The target was dihydrofolate reductase from Bacillales: MISMISAHDLNRVIGKDGEMPWHLPDDLKYFQKVTSGHSILMGRKTFESMNGPLKNRKNIVLTRDENWHHEGAIVVKTLDEGLRILNESDEGFVIGGGEIYKMAIDRADRLYITLIHDKFEGDTYFPSYTEDEWKVSSKVKGIRDEKNPYDFEYIVYDRI

The starting binder was a 63-residue minibinder: DNYTEEEKEDFALAYLQFYVPGFSEEVFERMPEENRKKLVEAYVHKGYEELVELAEKFMKELQ

The site on the target combined hydrophobic residues, including Pro25, Leu28, Phe31, Met50 and Leu54, with polar ones such as His23, Gln32 and Asn51 and lysines 29, 33, 55 and 147. The binder met it mainly through its first helix. All structures and binding effects described here were computed, and experiments might show otherwise. Each design was made from, and compared with, the best so far, called the parent.

The first design changed glutamate 25 to leucine in the binder's second helix, where the glutamate lay against target Lys55. Carrying this mutation, the binder was predicted to bind better, and it became the parent. Leucine kept the contact, perhaps suiting the lysine's hydrocarbon stem better. Elsewhere, binder Asp10 engaged target Gln32, while binder Glu29 lost its salt bridge to Lys55.

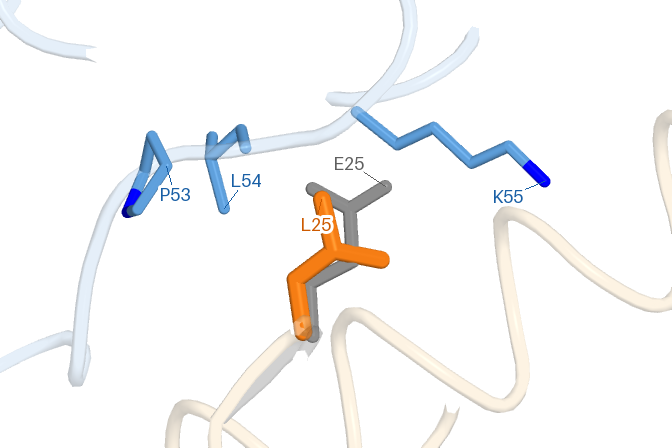
Glutamate 25 to leucine beside target Pro53, Leu54 and Lys55, with the old side chain gray, the new one orange and target residues blue. These views use one predicted model apiece and draw its polar contacts as dashes; the text goes by what most predictions agree on, which may be fewer bonds.

Aspartate 10 to glutamate lengthened a first-helix residue that hydrogen-bonded to target Gln32 and paired with Arg57. With this mutation, predicted affinity stayed put, and the parent was retained. Glutamate kept the salt bridge and exchanged Gln32 for hydrogen bonds to target Ser36 and Asn56, apparently an even trade.

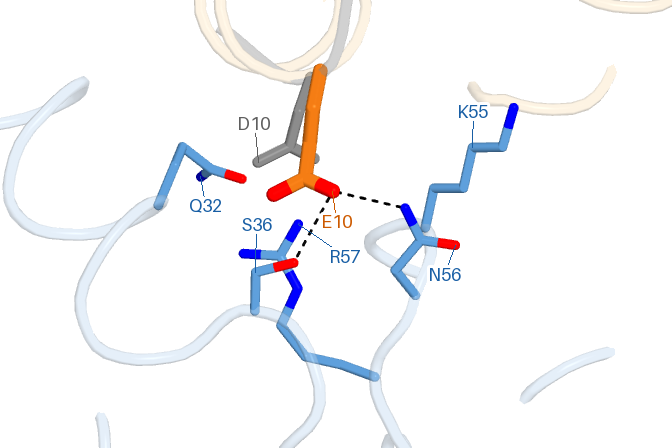
Aspartate 10 to glutamate with target Gln32, Ser36, Asn56 and Arg57.

Glutamine 17 to methionine was combined with lysine 46 to glutamate. The glutamine hydrogen-bonded to the target backbone at Asn51 and Pro53, while the loop lysine only grazed target Lys147. The binder bearing both was expected to engage less tightly than the parent. Met17 kept its backbone bond to Asn51 and met target Leu54, but could not replace the amide's hydrogen bonds. That loss was a plausible cause, though Glu46, still marginal to the interface, was not tested separately.

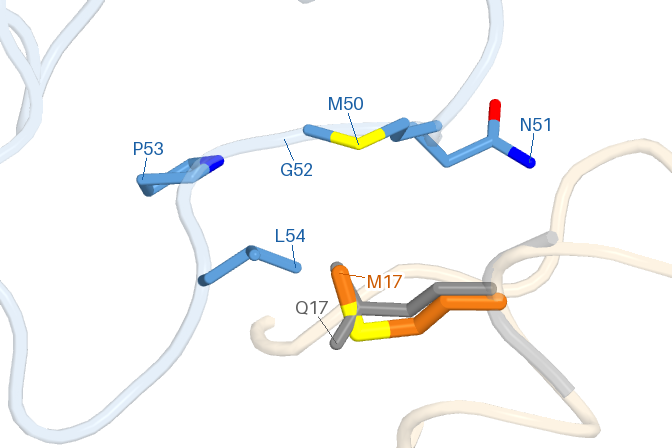
Glutamine 17 to methionine beside target Asn51, Pro53 and Leu54.

The next design paired phenylalanine 11 to leucine with valine 52 to lysine. The ring rested against target Lys29, Gln32 and Lys33, whereas the fourth-helix valine had no lasting target contact. Carrying these mutations, the binder was predicted to bind worse. Leu11 no longer reached Lys33, binder Asp10 lost its link to target Arg57, and Lys52 found no partner. The smaller side chain at 11 may have covered the lysine stems less well.

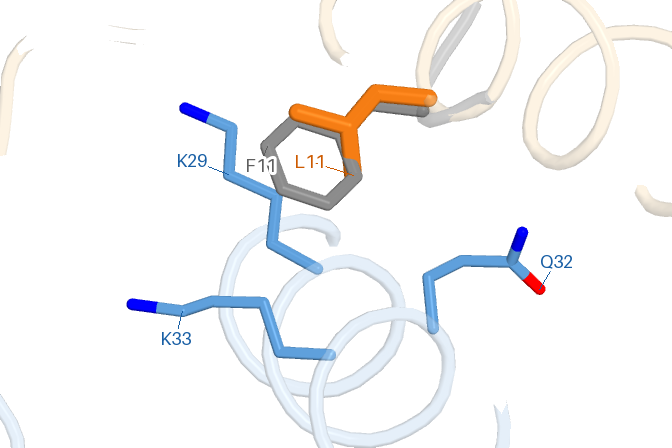
Phenylalanine 11 to leucine with target Lys29, Gln32 and Lys33.

Glutamate 34 to alanine altered a third-helix residue with no persistent target contact. Modelled affinity was essentially unchanged. Alanine likewise stayed clear of the target, which probably explained the indifference.

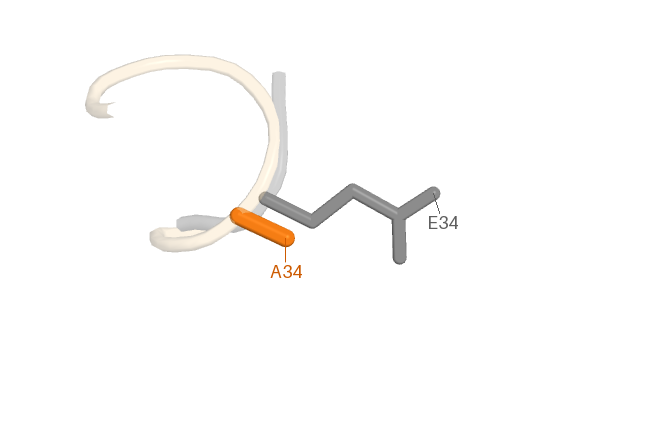
Glutamate 34 to alanine, with no target residue near enough to draw.

Glutamate 7 to methionine accompanied tyrosine 48 to phenylalanine. The glutamate formed a salt bridge with target Lys33, and the fourth-helix tyrosine lay against target His23, Pro25 and Lys147. The binder bearing both was predicted to engage as tightly as the parent. Met7 left the interface, while Phe48 preserved the ring's contacts, suggesting that neither the salt bridge nor the hydroxyl was essential.

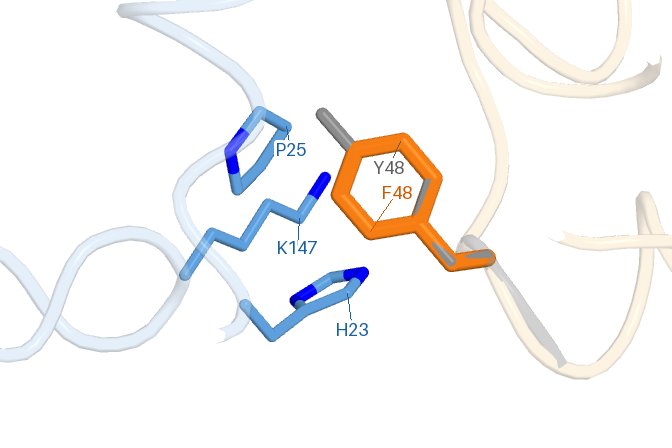
Tyrosine 48 to phenylalanine with target His23, Pro25 and Lys147.

Proline 21 to lysine replaced a loop residue that brushed target Asn51. Carrying it, the binder was expected to bind like the parent. Lysine made equally little contact, so the position appeared peripheral.

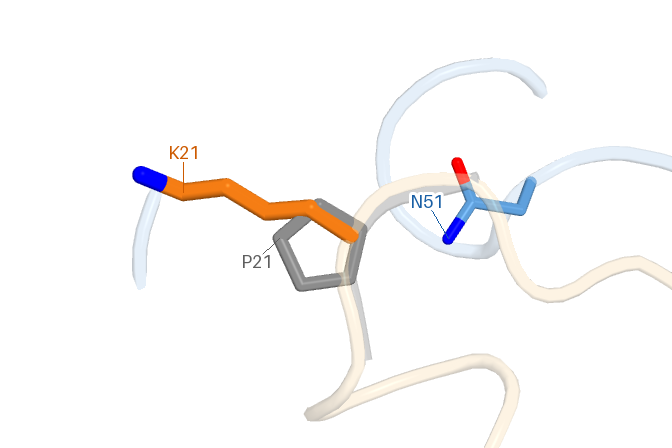
Proline 21 to lysine near target Asn51.

Phenylalanine 11 to methionine was tried with tyrosine 43 to lysine. Both rings touched target Lys29, and Phe11 also covered Gln32 and Lys33. With these mutations, predicted affinity decreased sharply. Met11 retained only Lys29, and Lys43, in the third helix, placed a positive charge beside that same lysine. Lost packing and repulsion could both have contributed.

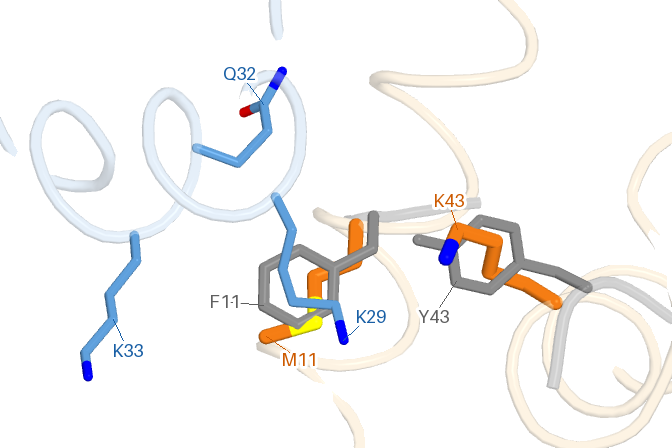
Phenylalanine 11 to methionine and tyrosine 43 to lysine with target Lys29, Gln32 and Lys33.

Glutamate 7 to arginine and tyrosine 15 to histidine came next. The glutamate paired with target Lys33, while the first-helix tyrosine hydrogen-bonded to target His23 and lay against it, Pro25 and Leu28. The resulting binder was modelled as engaging far less tightly. Arg7 scarcely reached Lys33, and His15 lost His23 entirely. Since the salt bridge had seemed dispensable earlier, suspicion fell on the shorter ring, although the reversed charge could also have mattered.

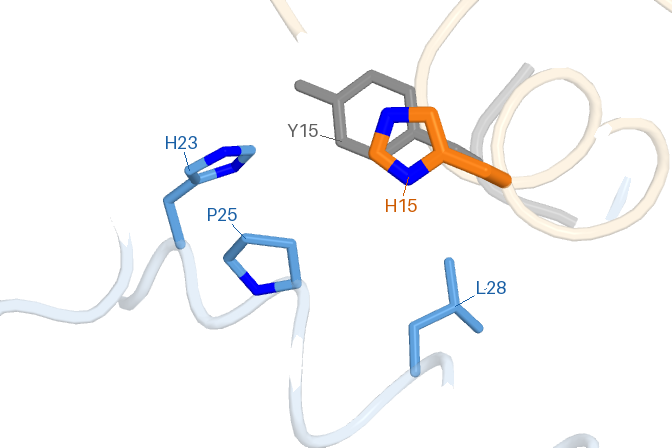
Tyrosine 15 to histidine with target His23, Pro25 and Leu28.

Leucine 13 to alanine was joined to tyrosine 43 to phenylalanine. The first-helix leucine lightly touched target Lys55, and the tyrosine leaned on target Lys29. Carrying both, the binder was predicted to bind much worse. It could not be placed reliably on the target, and the modest original contacts did not explain so large a loss.

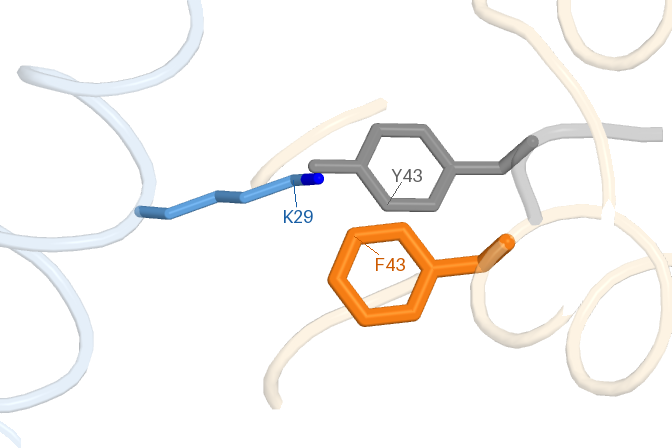
Tyrosine 43 to phenylalanine near target Lys29.

Glutamate 9 to serine and leucine 13 to lysine both concerned target Lys55, which formed a salt bridge with the glutamate and skimmed the leucine. With this pair, expected affinity fell steeply. Again no reliable binding geometry emerged. Removing an acid and adding a base near Lys55 was plausibly unfavorable, and the shared loss of Leu13 suggested a role for that residue, although it was never mutated alone.

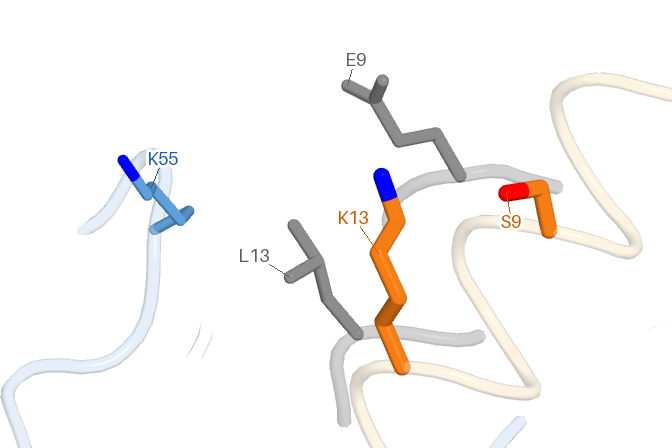
Glutamate 9 to serine and leucine 13 to lysine near target Lys55.

Glutamate 5 to aspartate shortened a first-helix residue that had no regular target partner. The binder bearing it was predicted to engage about as tightly as the parent. Aspartate kept the charge and also made no steady contact, presumably leaving the interface undisturbed.

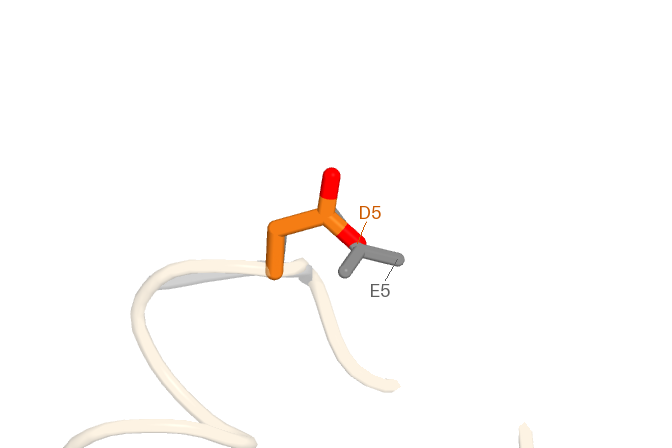
Glutamate 5 to aspartate, with no target residue within drawing range.

Phenylalanine 11 to methionine returned, now with phenylalanine 23 to tryptophan. Phe11 spanned target Lys29, Gln32 and Lys33, while Phe23, in a binder loop, grazed target Asn51. Carrying these, the binder was expected to bind far worse. Met11 again touched only Lys29. Trp23 made a backbone hydrogen bond to Asn51, but binder Gln17 lost its bonds to that residue. Every replacement of Phe11 had accompanied a predicted loss, implicating the ring without isolating it.

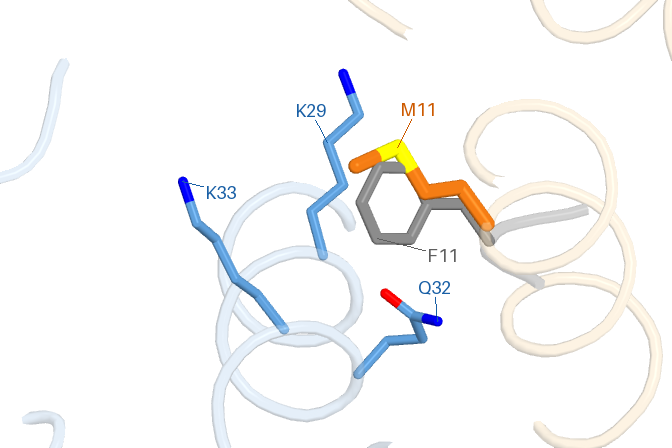
Phenylalanine 11 to methionine with target Lys29, Gln32 and Lys33.

Phenylalanine 18 to leucine was combined with leucine 25 to phenylalanine. The first-helix ring contacted target Leu28 and Met50, and the leucine lay along target Lys55. With this exchange, predicted affinity held level. Leu18 kept Leu28 but lost Met50, while Phe25 maintained the Lys55 contact. Both positions seemed tolerant of other hydrophobic residues, unless the effects cancelled.

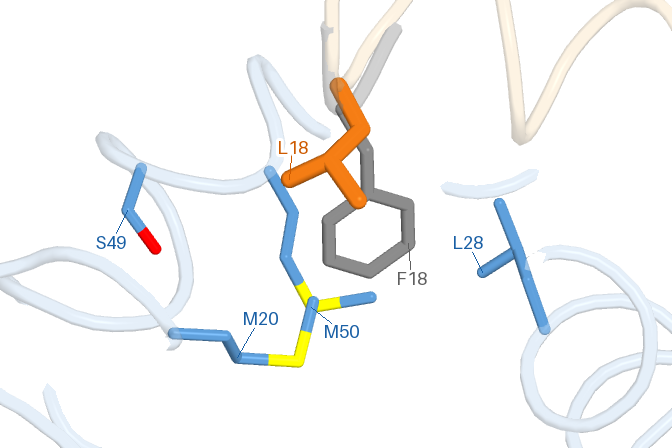
Phenylalanine 18 to leucine with target Met20, Leu28, Ser49 and Met50.

Alanine 14 to leucine and phenylalanine 18 to valine altered neighboring turns of the first helix. Alanine touched target Leu28 and Gln32, and phenylalanine touched Leu28 and Met50. The binder bearing both was predicted to engage more tightly, and it became the parent. Leu14 extended the alanine's contacts to target Phe31 and Leu54, while Val18 kept only Leu28. Binder Asp10 also switched its salt bridge from target Arg57 to Lys55. Fuller hydrophobic packing at 14 was the likeliest benefit, perhaps with room made by the smaller valine, but the mutations were not separated.

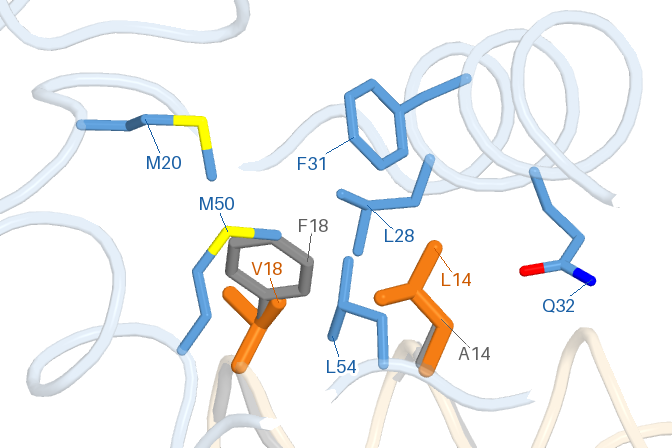
Alanine 14 to leucine and phenylalanine 18 to valine with target Leu28, Phe31, Gln32, Met50 and Leu54.

Tyrosine 15 to methionine was paired with phenylalanine 23 to tyrosine. Tyr15 hydrogen-bonded to target His23 and rested against it and Pro25, whereas Phe23 hardly met target Asn51. Carrying both, the binder was predicted to bind much worse than the new parent. Met15 touched Pro25 and Leu28 but lost His23, as histidine had, and binder Tyr48 lost target Pro25 and Lys147. Tyr23 remained marginal, making the missing tyrosine at 15 the more probable cause.

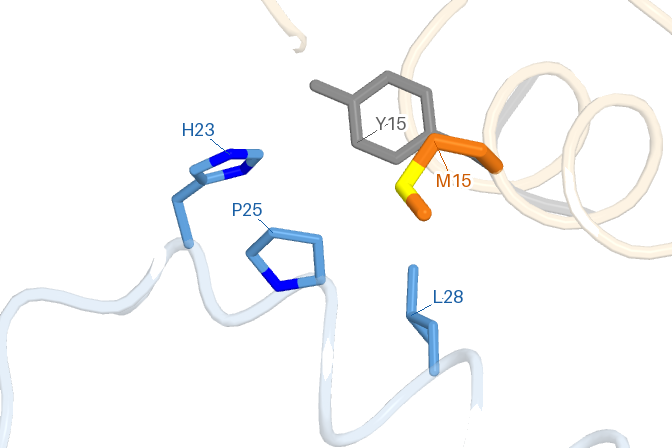
Tyrosine 15 to methionine with target His23, Pro25 and Leu28.

Leucine 14 to isoleucine came with leucine 25 to lysine. Leu14 sat among target Leu28, Phe31, Gln32 and Leu54, and Leu25 lay against target Lys55. With these mutations, modelled affinity dropped markedly. Ile14 lost Leu28 and Leu54, suggesting that its earlier branching fitted poorly. Lys25 still touched Lys55 but brought a like charge, which may have added to the loss.

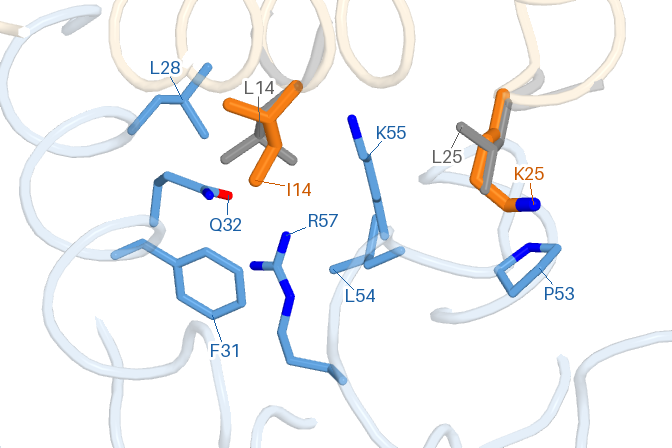
Leucine 14 to isoleucine and leucine 25 to lysine with target Leu28, Phe31, Gln32, Leu54 and Lys55.

Leucine 25 to tyrosine was tried with glutamate 53 to arginine. The leucine contacted target Lys55, while the fourth-helix glutamate had no stable target partner. The binder bearing both was expected to engage as tightly as the parent, which was retained. Tyr25 lay against Lys55 and Arg53 stayed off the interface, consistent with position 25 accepting various large, uncharged side chains.

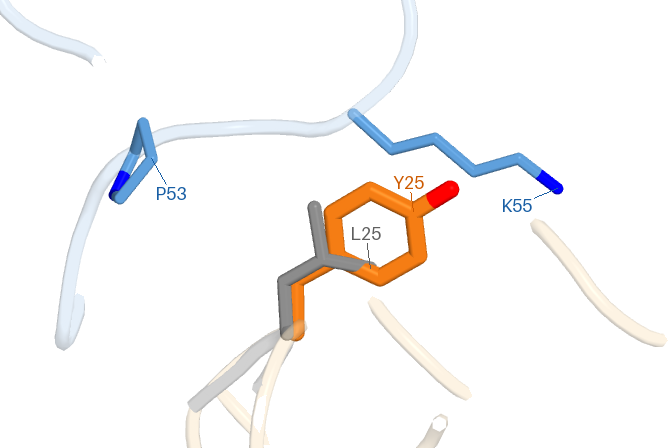
Leucine 25 to tyrosine beside target Pro53 and Lys55.

The best design overall carried alanine 14 to leucine, phenylalanine 18 to valine and glutamate 25 to leucine. It was predicted to bind far better than the starting binder, with a confidently modelled interface.

Its sequence was: DNYTEEEKEDFALLYLQVYVPGFSLEVFERMPEENRKKLVEAYVHKGYEELVELAEKFMKELQ

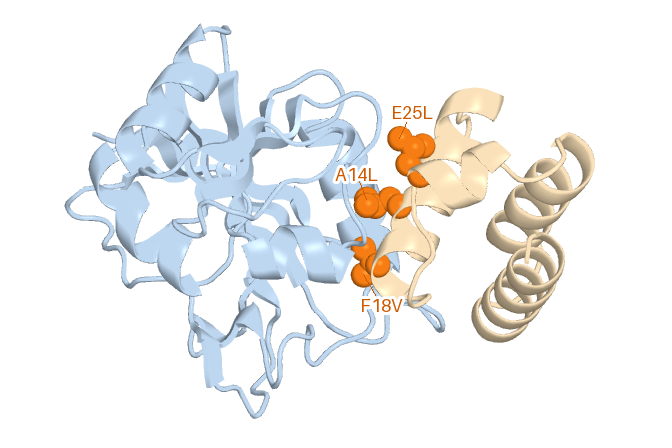
The final complex, with the target pale blue, the binder pale orange and side chains differing from the start as orange spheres.

The predictions favored an interface carried by the binder's first helix, although paired mutations left most individual contributions inferred. The preferred residues were phenylalanine at 11 across target Lys29, Gln32 and Lys33, leucine at 14 reaching target Leu28, Phe31 and Leu54, and tyrosine at 15 bonded to target His23. Glutamine at 17 suited the target backbone around Asn51, and a small hydrophobic residue sufficed at 18 alongside Leu14. Around target Lys55, the predictions favored a large, uncharged residue at 25 and retention of binder Glu9 and Leu13. They also supported keeping Tyr43 against target Lys29 and an aromatic ring at 48, while positions 5, 21, 34 and 53 tolerated the changes tried. They argued against replacing the aromatic residues at 11 and 15, using isoleucine at 14, or placing positive charges beside the target's lysines.